Q: What chemical problem does this site on a PqqD family protein from unclassified Chloroflexota pose?

A: It mixes greasy side chains with charged ones around an exposed strand edge. A binder must satisfy backbone hydrogen bonds and cover hydrocarbon without stranding charges away from water. Every structure and outcome here is a model's prediction, untested by experiment.

Q: Here is the target: MPDQITDPLDQIYTKDPAIVARQIAGEMILVPIRQNVGDLESIYLLNETAVFAWQLLDGSITLADIRNRITNEFEVDEQNAGQDLLELMADLERVGAVVKV

And the starting 84-residue minibinder: NPEELSDGVFKSKKALEKFPKELREALGEELLEKGAKTAEELKRESREIIRKIQKKNPNIEITFEVERLSEGLTQITFRFRQLN

Here is the predicted structure of the unmutated complex.
Amino acid sequence: MPDQITDPLDQIYTKDPAIVARQIAGEMILVPIRQNVGDLESIYLLNETAVFAWQLLDGSITLADIRNRITNEFEVDEQNAGQDLLELMADLERVGAVVKV
Amino acid sequence: NPEELSDGVFKSKKALEKFPKELREALGEELLEKGAKTAEELKRESREIIRKIQKKNPNIEITFEVERLSEGLTQITFRFRQLN
């Protein structure tokens, strides 16, 4: 039986609408608007490269396309950009900031 | 009135929920304005901001942790505890 090979960079993500984003000087904070009565509340800071990726998450572009735009805009090689992007998406998904389309 | 007292004393669950959200937004914005780039800088700036807020809100204890999750993504987790 042949194995199915799925490239995670073919995935498409979009922003969760329950996240408020504020951009300052090329960086950004993400603030979940869901209220929690527990002891823990979190915010997330994105650096310039992560902001660049975040702003492209509109539900219409693959991670492979975003990776290519990152390598065109920043001094990072294609392999590291792809790996960093996959890790970023996994963490953003885990914290509820993005969802797979 | 609960909204006026939220600057110094939390009196209801609704006021407490609103206050942490606004506090998180203010903390995040001030941290970005100061331009902290390292975990140590983020911890130092967060401590200073929190100290100012707790001076105006002595009934609240605020603690925090800073963790880098991914390249370019940092999480700051706050814990709010009402004293008294």

How do they meet?

A: The binder's second strand pairs with the target's backbone from Asp39 to Asn47, while its second helix lies across target Ile24, Val31 and Ile43. Each variant is made from, and compared with, the best design so far, the incumbent.

Q: What happens to binding with L32V and L69M?

A: It probably stays level, so neither is kept. Binder Leu32, on the helix, touches target Ile24, Glu27, Met28 and Ile29; the shorter valine reaches only Ile24. On the first strand, binder Met69 keeps target Asp91 and adds Tyr44. Loss and gain may cancel.

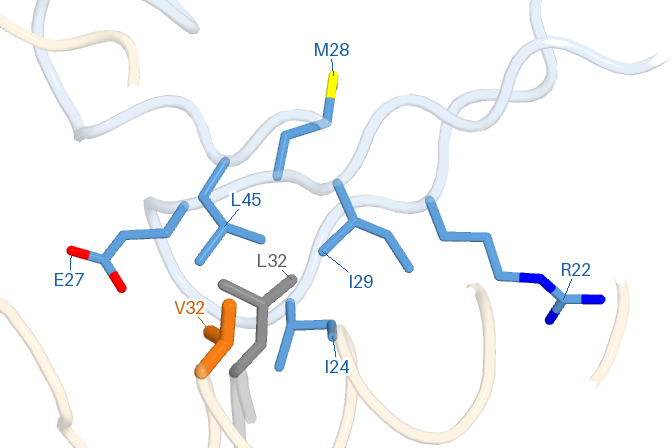
L32V near target Ile24, Glu27, Met28 and Ile29, with the old side chain gray, the new one orange and target residues blue. Only one of the repeated predictions is pictured each time, with dashes for its possible hydrogen bonds; some don't hold up in repeat predictions, and the text doesn't count them.

Q: How does the E25V and Q75E variant fare?

A: Better, by prediction, and it becomes the incumbent. Binder Val25 rests on target Val31 as the glutamate did, plausibly a better match for that nonpolar neighbor. On the pairing strand, binder Glu75 still hydrogen-bonds to target Tyr44 but leaves Ser42. Neither mutation can be credited alone.

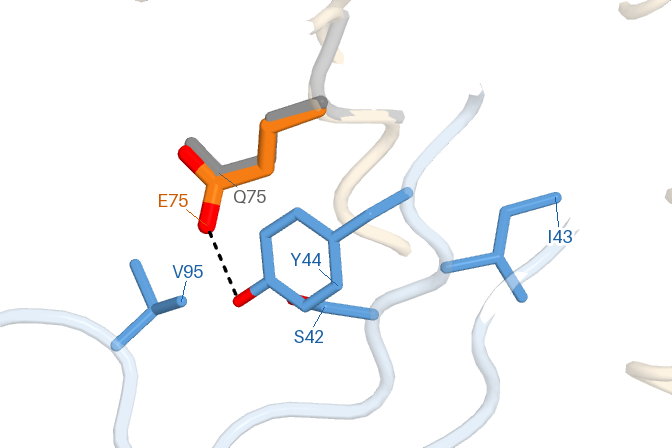
Q75E beside target Ser42, Ile43 and Tyr44.

Q: With F19M and G28N, does the binder hold on any differently?

A: Yes, its predicted hold is far weaker. Binder position 19 has no steady contact either way. Binder Gly28 grazes target Ile29 and Ile43, whereas asparagine grazes only Ile29. The pose shifts, and binder Arg24 loses target Ser42 and Ile43. A polar group may fit poorly where the helix passes so close.

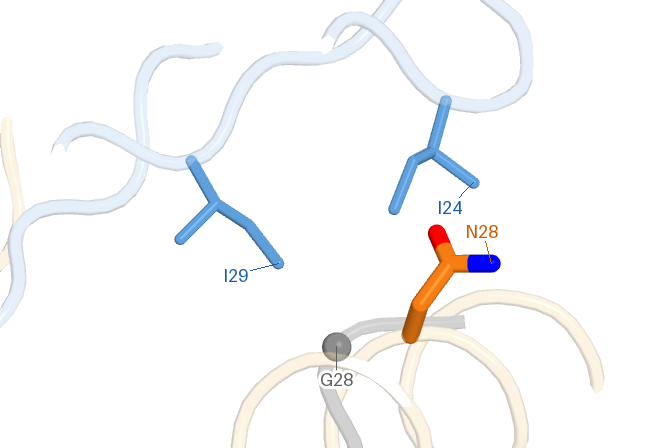
G28N near target Ile24 and Ile29, with the binders superimposed.

Q: How do V25F and G28V change affinity?

A: They probably lower it. Binder Phe25 still meets target Val31, and Val28 now presses on target Ile29, Ile43 and Leu45. But binder Lys21 loses target Ile33, and Arg24 loses Val31 and Pro32. The added bulk may prop the helix away.

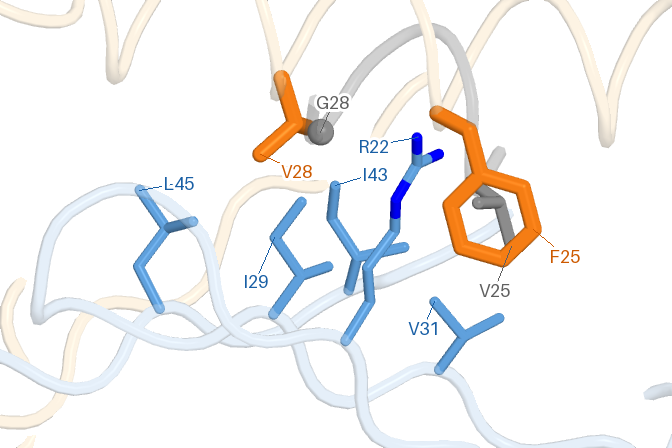
V25F and G28V among target Ile29, Val31, Ile43 and Leu45.

Q: What's the verdict on F19W?

A: No real change is predicted, and it is dropped. Neither ring steadily touches the target from this helix position, although binder Arg79 gains a salt bridge to target Asp39. That tolerance makes G28N the likelier culprit earlier.

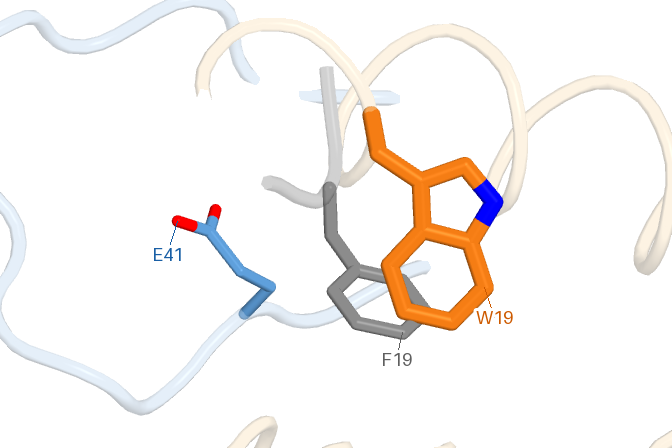
F19W with target Glu41.

Q: Do P20K and T74I help or harm?

A: They help in the prediction, and both are carried forward. Binder Pro20 has no steady contact, while lysine forms a salt bridge with target Glu41. Binder Ile74 keeps threonine's backbone bond to target Leu45. The new charge pair is an appealing explanation, but the mutations aren't separated.

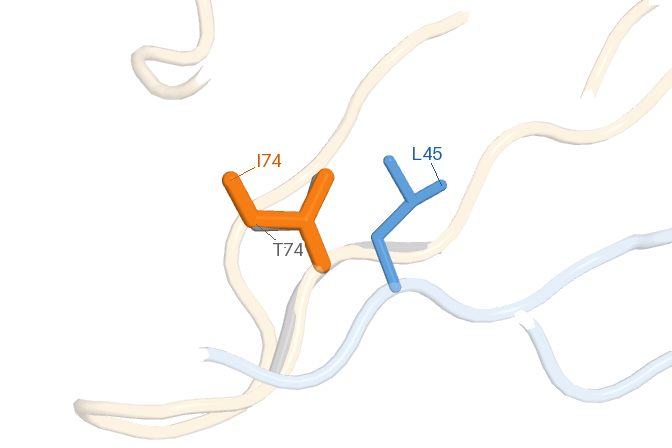
T74I beside target Leu45.

Q: What happens to binding with K14E?

A: It probably stays level, and the incumbent stands. This helix position has no steady target contact with either charge, which may explain the indifference.

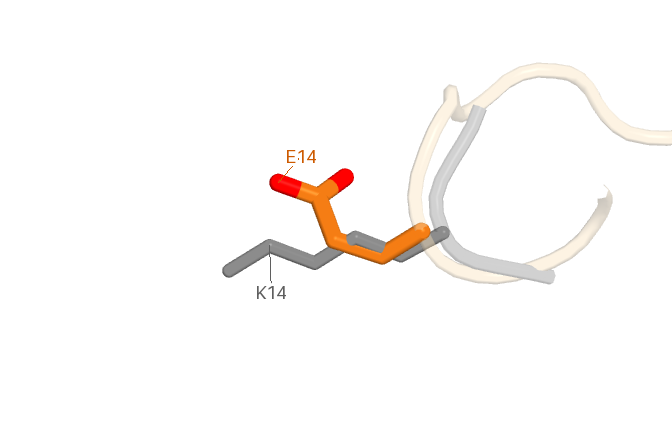
K14E, with no target residue close enough to draw.

Q: How does L69N fare?

A: Far worse, by prediction. In the incumbent, binder Leu69 lies against target Tyr44 and Asp91; asparagine only brushes Asp91 and Arg94. Binder Leu73 also loses target Leu92. With methionine apparently tolerated, this position seems to need a sizable nonpolar side chain.

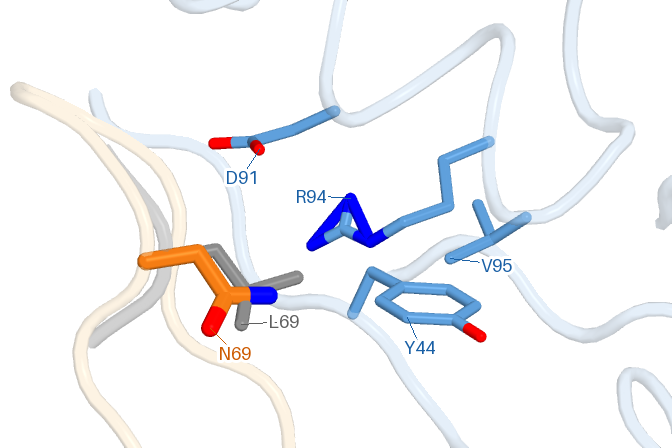
L69N near target Tyr44, Asp91 and Arg94.

Q: Does V25I alter the binder's hold?

A: Yes, it is expected to hold better, and takes over as incumbent. Binder Ile25 keeps target Val31 and also reaches Val20. One extra carbon seems to extend the hydrophobic contact without crowding it.

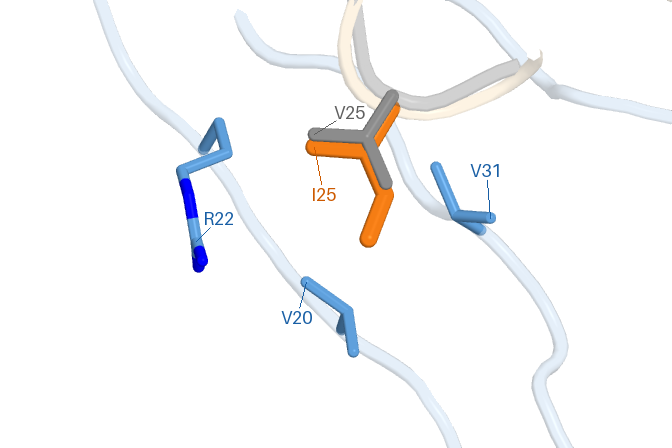
V25I near target Val20, Arg22 and Val31.

Q: How do L32R and E75D change affinity?

A: They probably lower it sharply. Binder Arg32 gains a salt bridge to target Glu27 and a hydrogen bond to Leu46's backbone, but gives up Met28 and Ile29. The shorter binder Asp75 hydrogen-bonds to target Ser42 instead of Tyr44. The new polar bonds apparently don't repay the losses, though either mutation could be responsible.

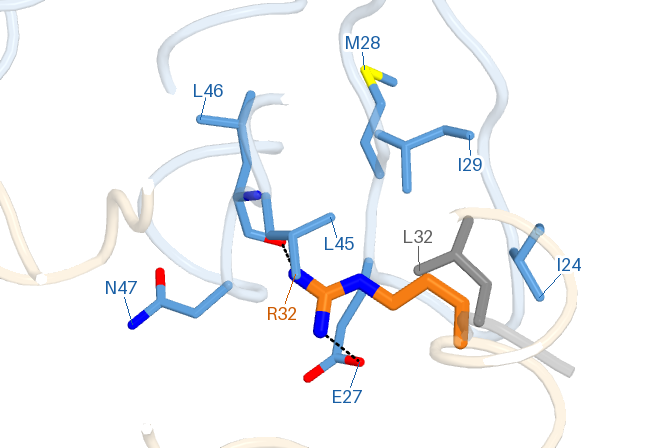
L32R among target Ile24, Glu27, Met28, Ile29 and Leu46.

Q: What's the verdict on E17M and R24A?

A: Very unfavorable, with much weaker predicted binding. Binder Met17 removes a like charge near target Glu41 and touches Gln35. Alanine, however, forfeits binder Arg24's salt bridge to target Glu41, its hydrogen bonds to the Pro32 and Ser42 backbone, and its contact with Val31. Binder Lys21 takes over Glu41 and Pro32, seemingly an inadequate substitute.

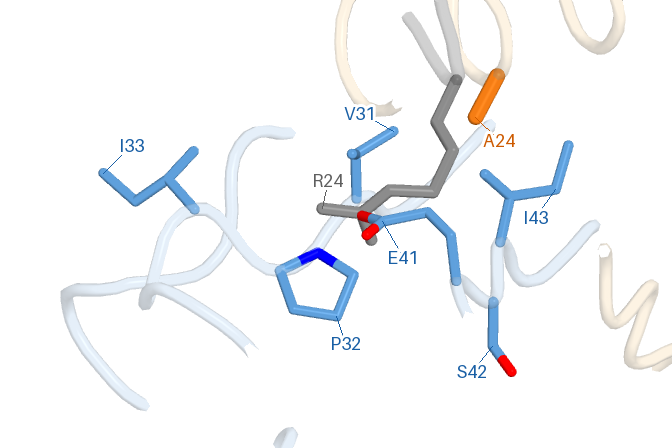
R24A near target Val31, Pro32, Glu41 and Ser42.

Q: Does I25T help or harm?

A: It harms predicted binding greatly. Binder Thr25 loses target Val20 and hardly reaches Val31, while binder Arg24 loses its bond to target Ser42. Threonine branches like isoleucine, but it is shorter and its hydroxyl probably suits these valines poorly.

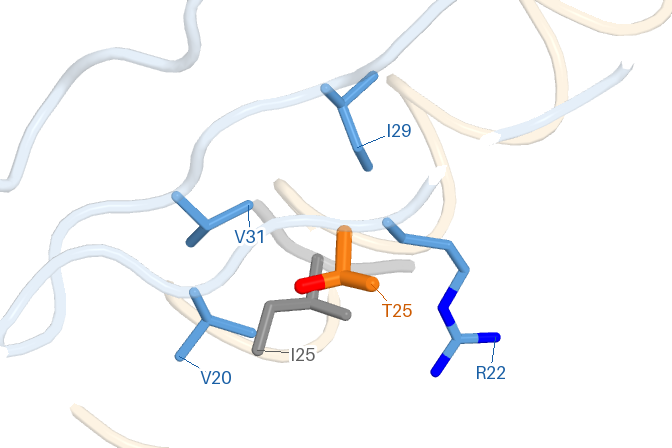
I25T near target Val20 and Val31.

Q: What happens to binding with F78W?

A: It probably deteriorates badly. On the pairing strand, binder Trp78 keeps phenylalanine's backbone bond to target Glu41 and contact with Ile43, and adds packing against Glu41 and Ser42. Yet binder Arg24, Ile25 and Glu33 all lose contacts, suggesting that the larger ring nudges the helix aside.

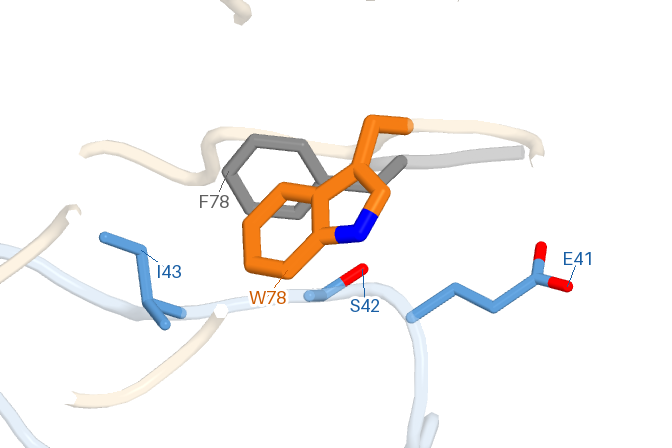
F78W beside target Glu41, Ser42 and Ile43.

Q: How does L32F fare?

A: Far worse, by prediction. Binder Phe32 keeps target Ile24, Glu27 and Ile29 but loses Met28, and binder Ile25 slips off target Val20. Since the smaller valine seems tolerated, excess bulk is a likelier cause than the missing Met28 contact.

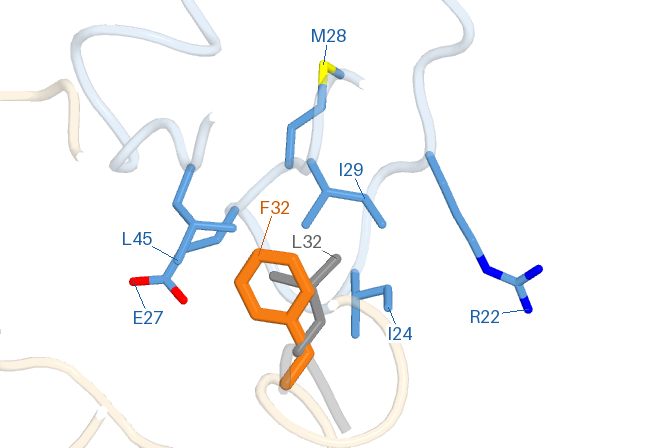
L32F among target Ile24, Glu27, Met28 and Ile29.

Q: With L31P and I76E, does the binder hold on differently?

A: Yes, it is predicted to lose much of its hold. Binder Pro31 drops leucine's faint contact with target Ile43 and may distort the helix. Binder Glu76 keeps its backbone bond to target Ile43 but loses isoleucine's packing there, and puts a charge against Leu45. Either could be costly.

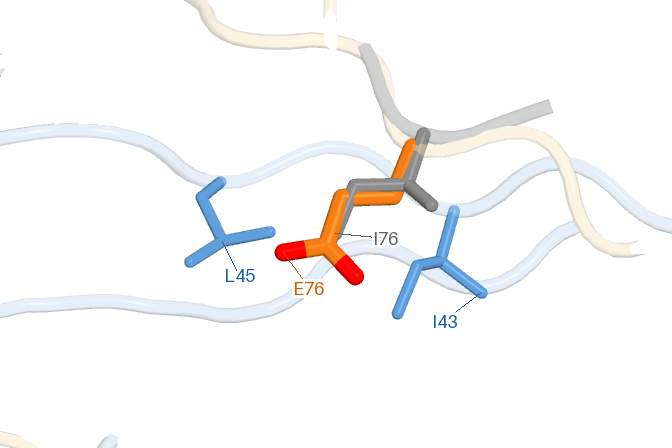
I76E beside target Ile43 and Leu45.

Q: How do S70I and G72L change affinity?

A: They probably lower it drastically, and no reliable bound arrangement emerges. In the incumbent, binder Ser70 hydrogen-bonds to target Asp91, and Gly72, in the loop between strands, bonds to target Asn47's backbone. Isoleucine lacks the hydroxyl and leucine may strain the turn, but there are no new contacts to judge from.

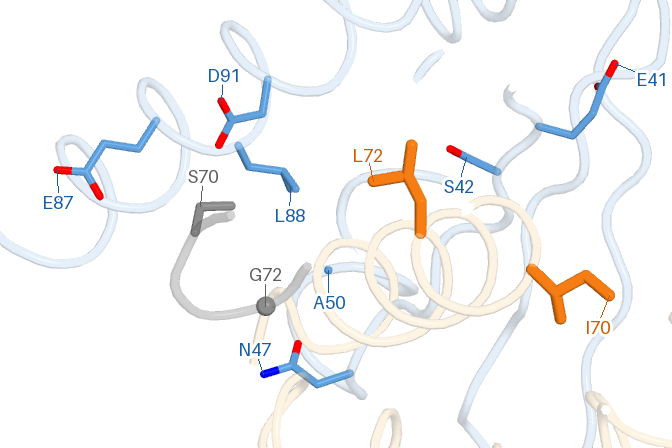
S70I and G72L overlaid on the incumbent's pose, near target Asn47, Glu87 and Asp91.

Q: What's the verdict on T77H?

A: No real predicted change, so threonine stays. On the pairing strand, binder His77 keeps the hydrogen bond to target Ser42 and trades packing on Leu40 for a bond to Asp39. Binder Arg24 loses its salt bridge to target Glu41, so the exchanges may balance.

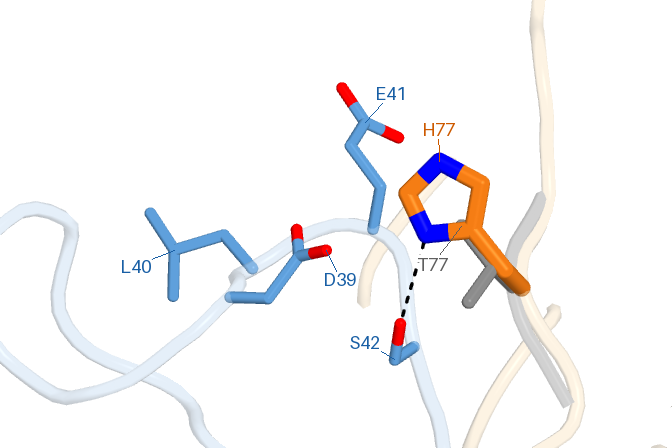
T77H near target Asp39, Leu40 and Ser42.

Q: Do R24Y and G28L help or harm?

A: They harm predicted binding severely. Binder Tyr24 lies against target Glu41 and Ile43 but makes none of arginine's polar bonds. Binder Leu28 presses on target Ile29 and Ile43, while Lys21 loses target Ile33 and Ile25 loses Val20. Lost bonds and crowding may both contribute.

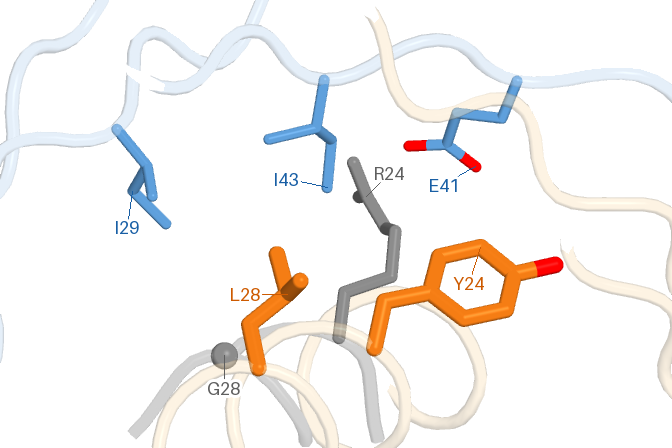
R24Y and G28L near target Ile29, Glu41 and Ile43, with the binders superimposed.

Q: Which design comes out best?

A: The one carrying P20K, E25I, T74I and Q75E. It has a confidently modelled interface and is predicted to bind far better than the start.

Its sequence is: NPEELSDGVFKSKKALEKFKKELRIALGEELLEKGAKTAEELKRESREIIRKIQKKNPNIEITFEVERLSEGLIEITFRFRQLN

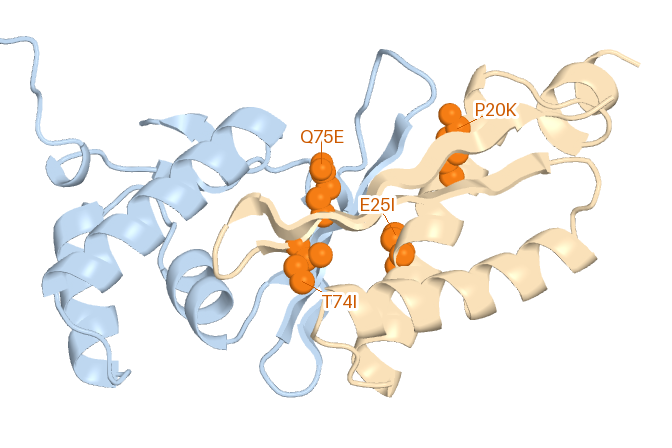
The final complex, with the target pale blue, the binder pale orange and side chains that differ from the start as orange spheres.

Q: What does this target want from a binder?

A: The predictions favor a strand paired through the backbone of binder Ile74, Ile76 and Phe78, with nonpolar side chains covering target Ile43 and Leu45. Nearby, binder Leu69 and Leu73 cover target Tyr44, Glu75 hydrogen-bonds to it, and Ser70 and Gly72 secure the turn.

On the binder's helix, they favor isoleucine at 25 for target Val20 and Val31, a modest aliphatic residue at 32, and Arg24 and Lys20 facing target Glu41. Glycine looks safest at 28. The cases for binder positions 20, 24, 28, 70, 72 and 74 to 76 rest on paired mutations, so they are less certain.

On the binder, avoid small polar residues at 25 and 69, larger rings at 32 and 78, and probably charge at 76. Extra contact at one position counts for little in these predictions when the helix loses contacts elsewhere.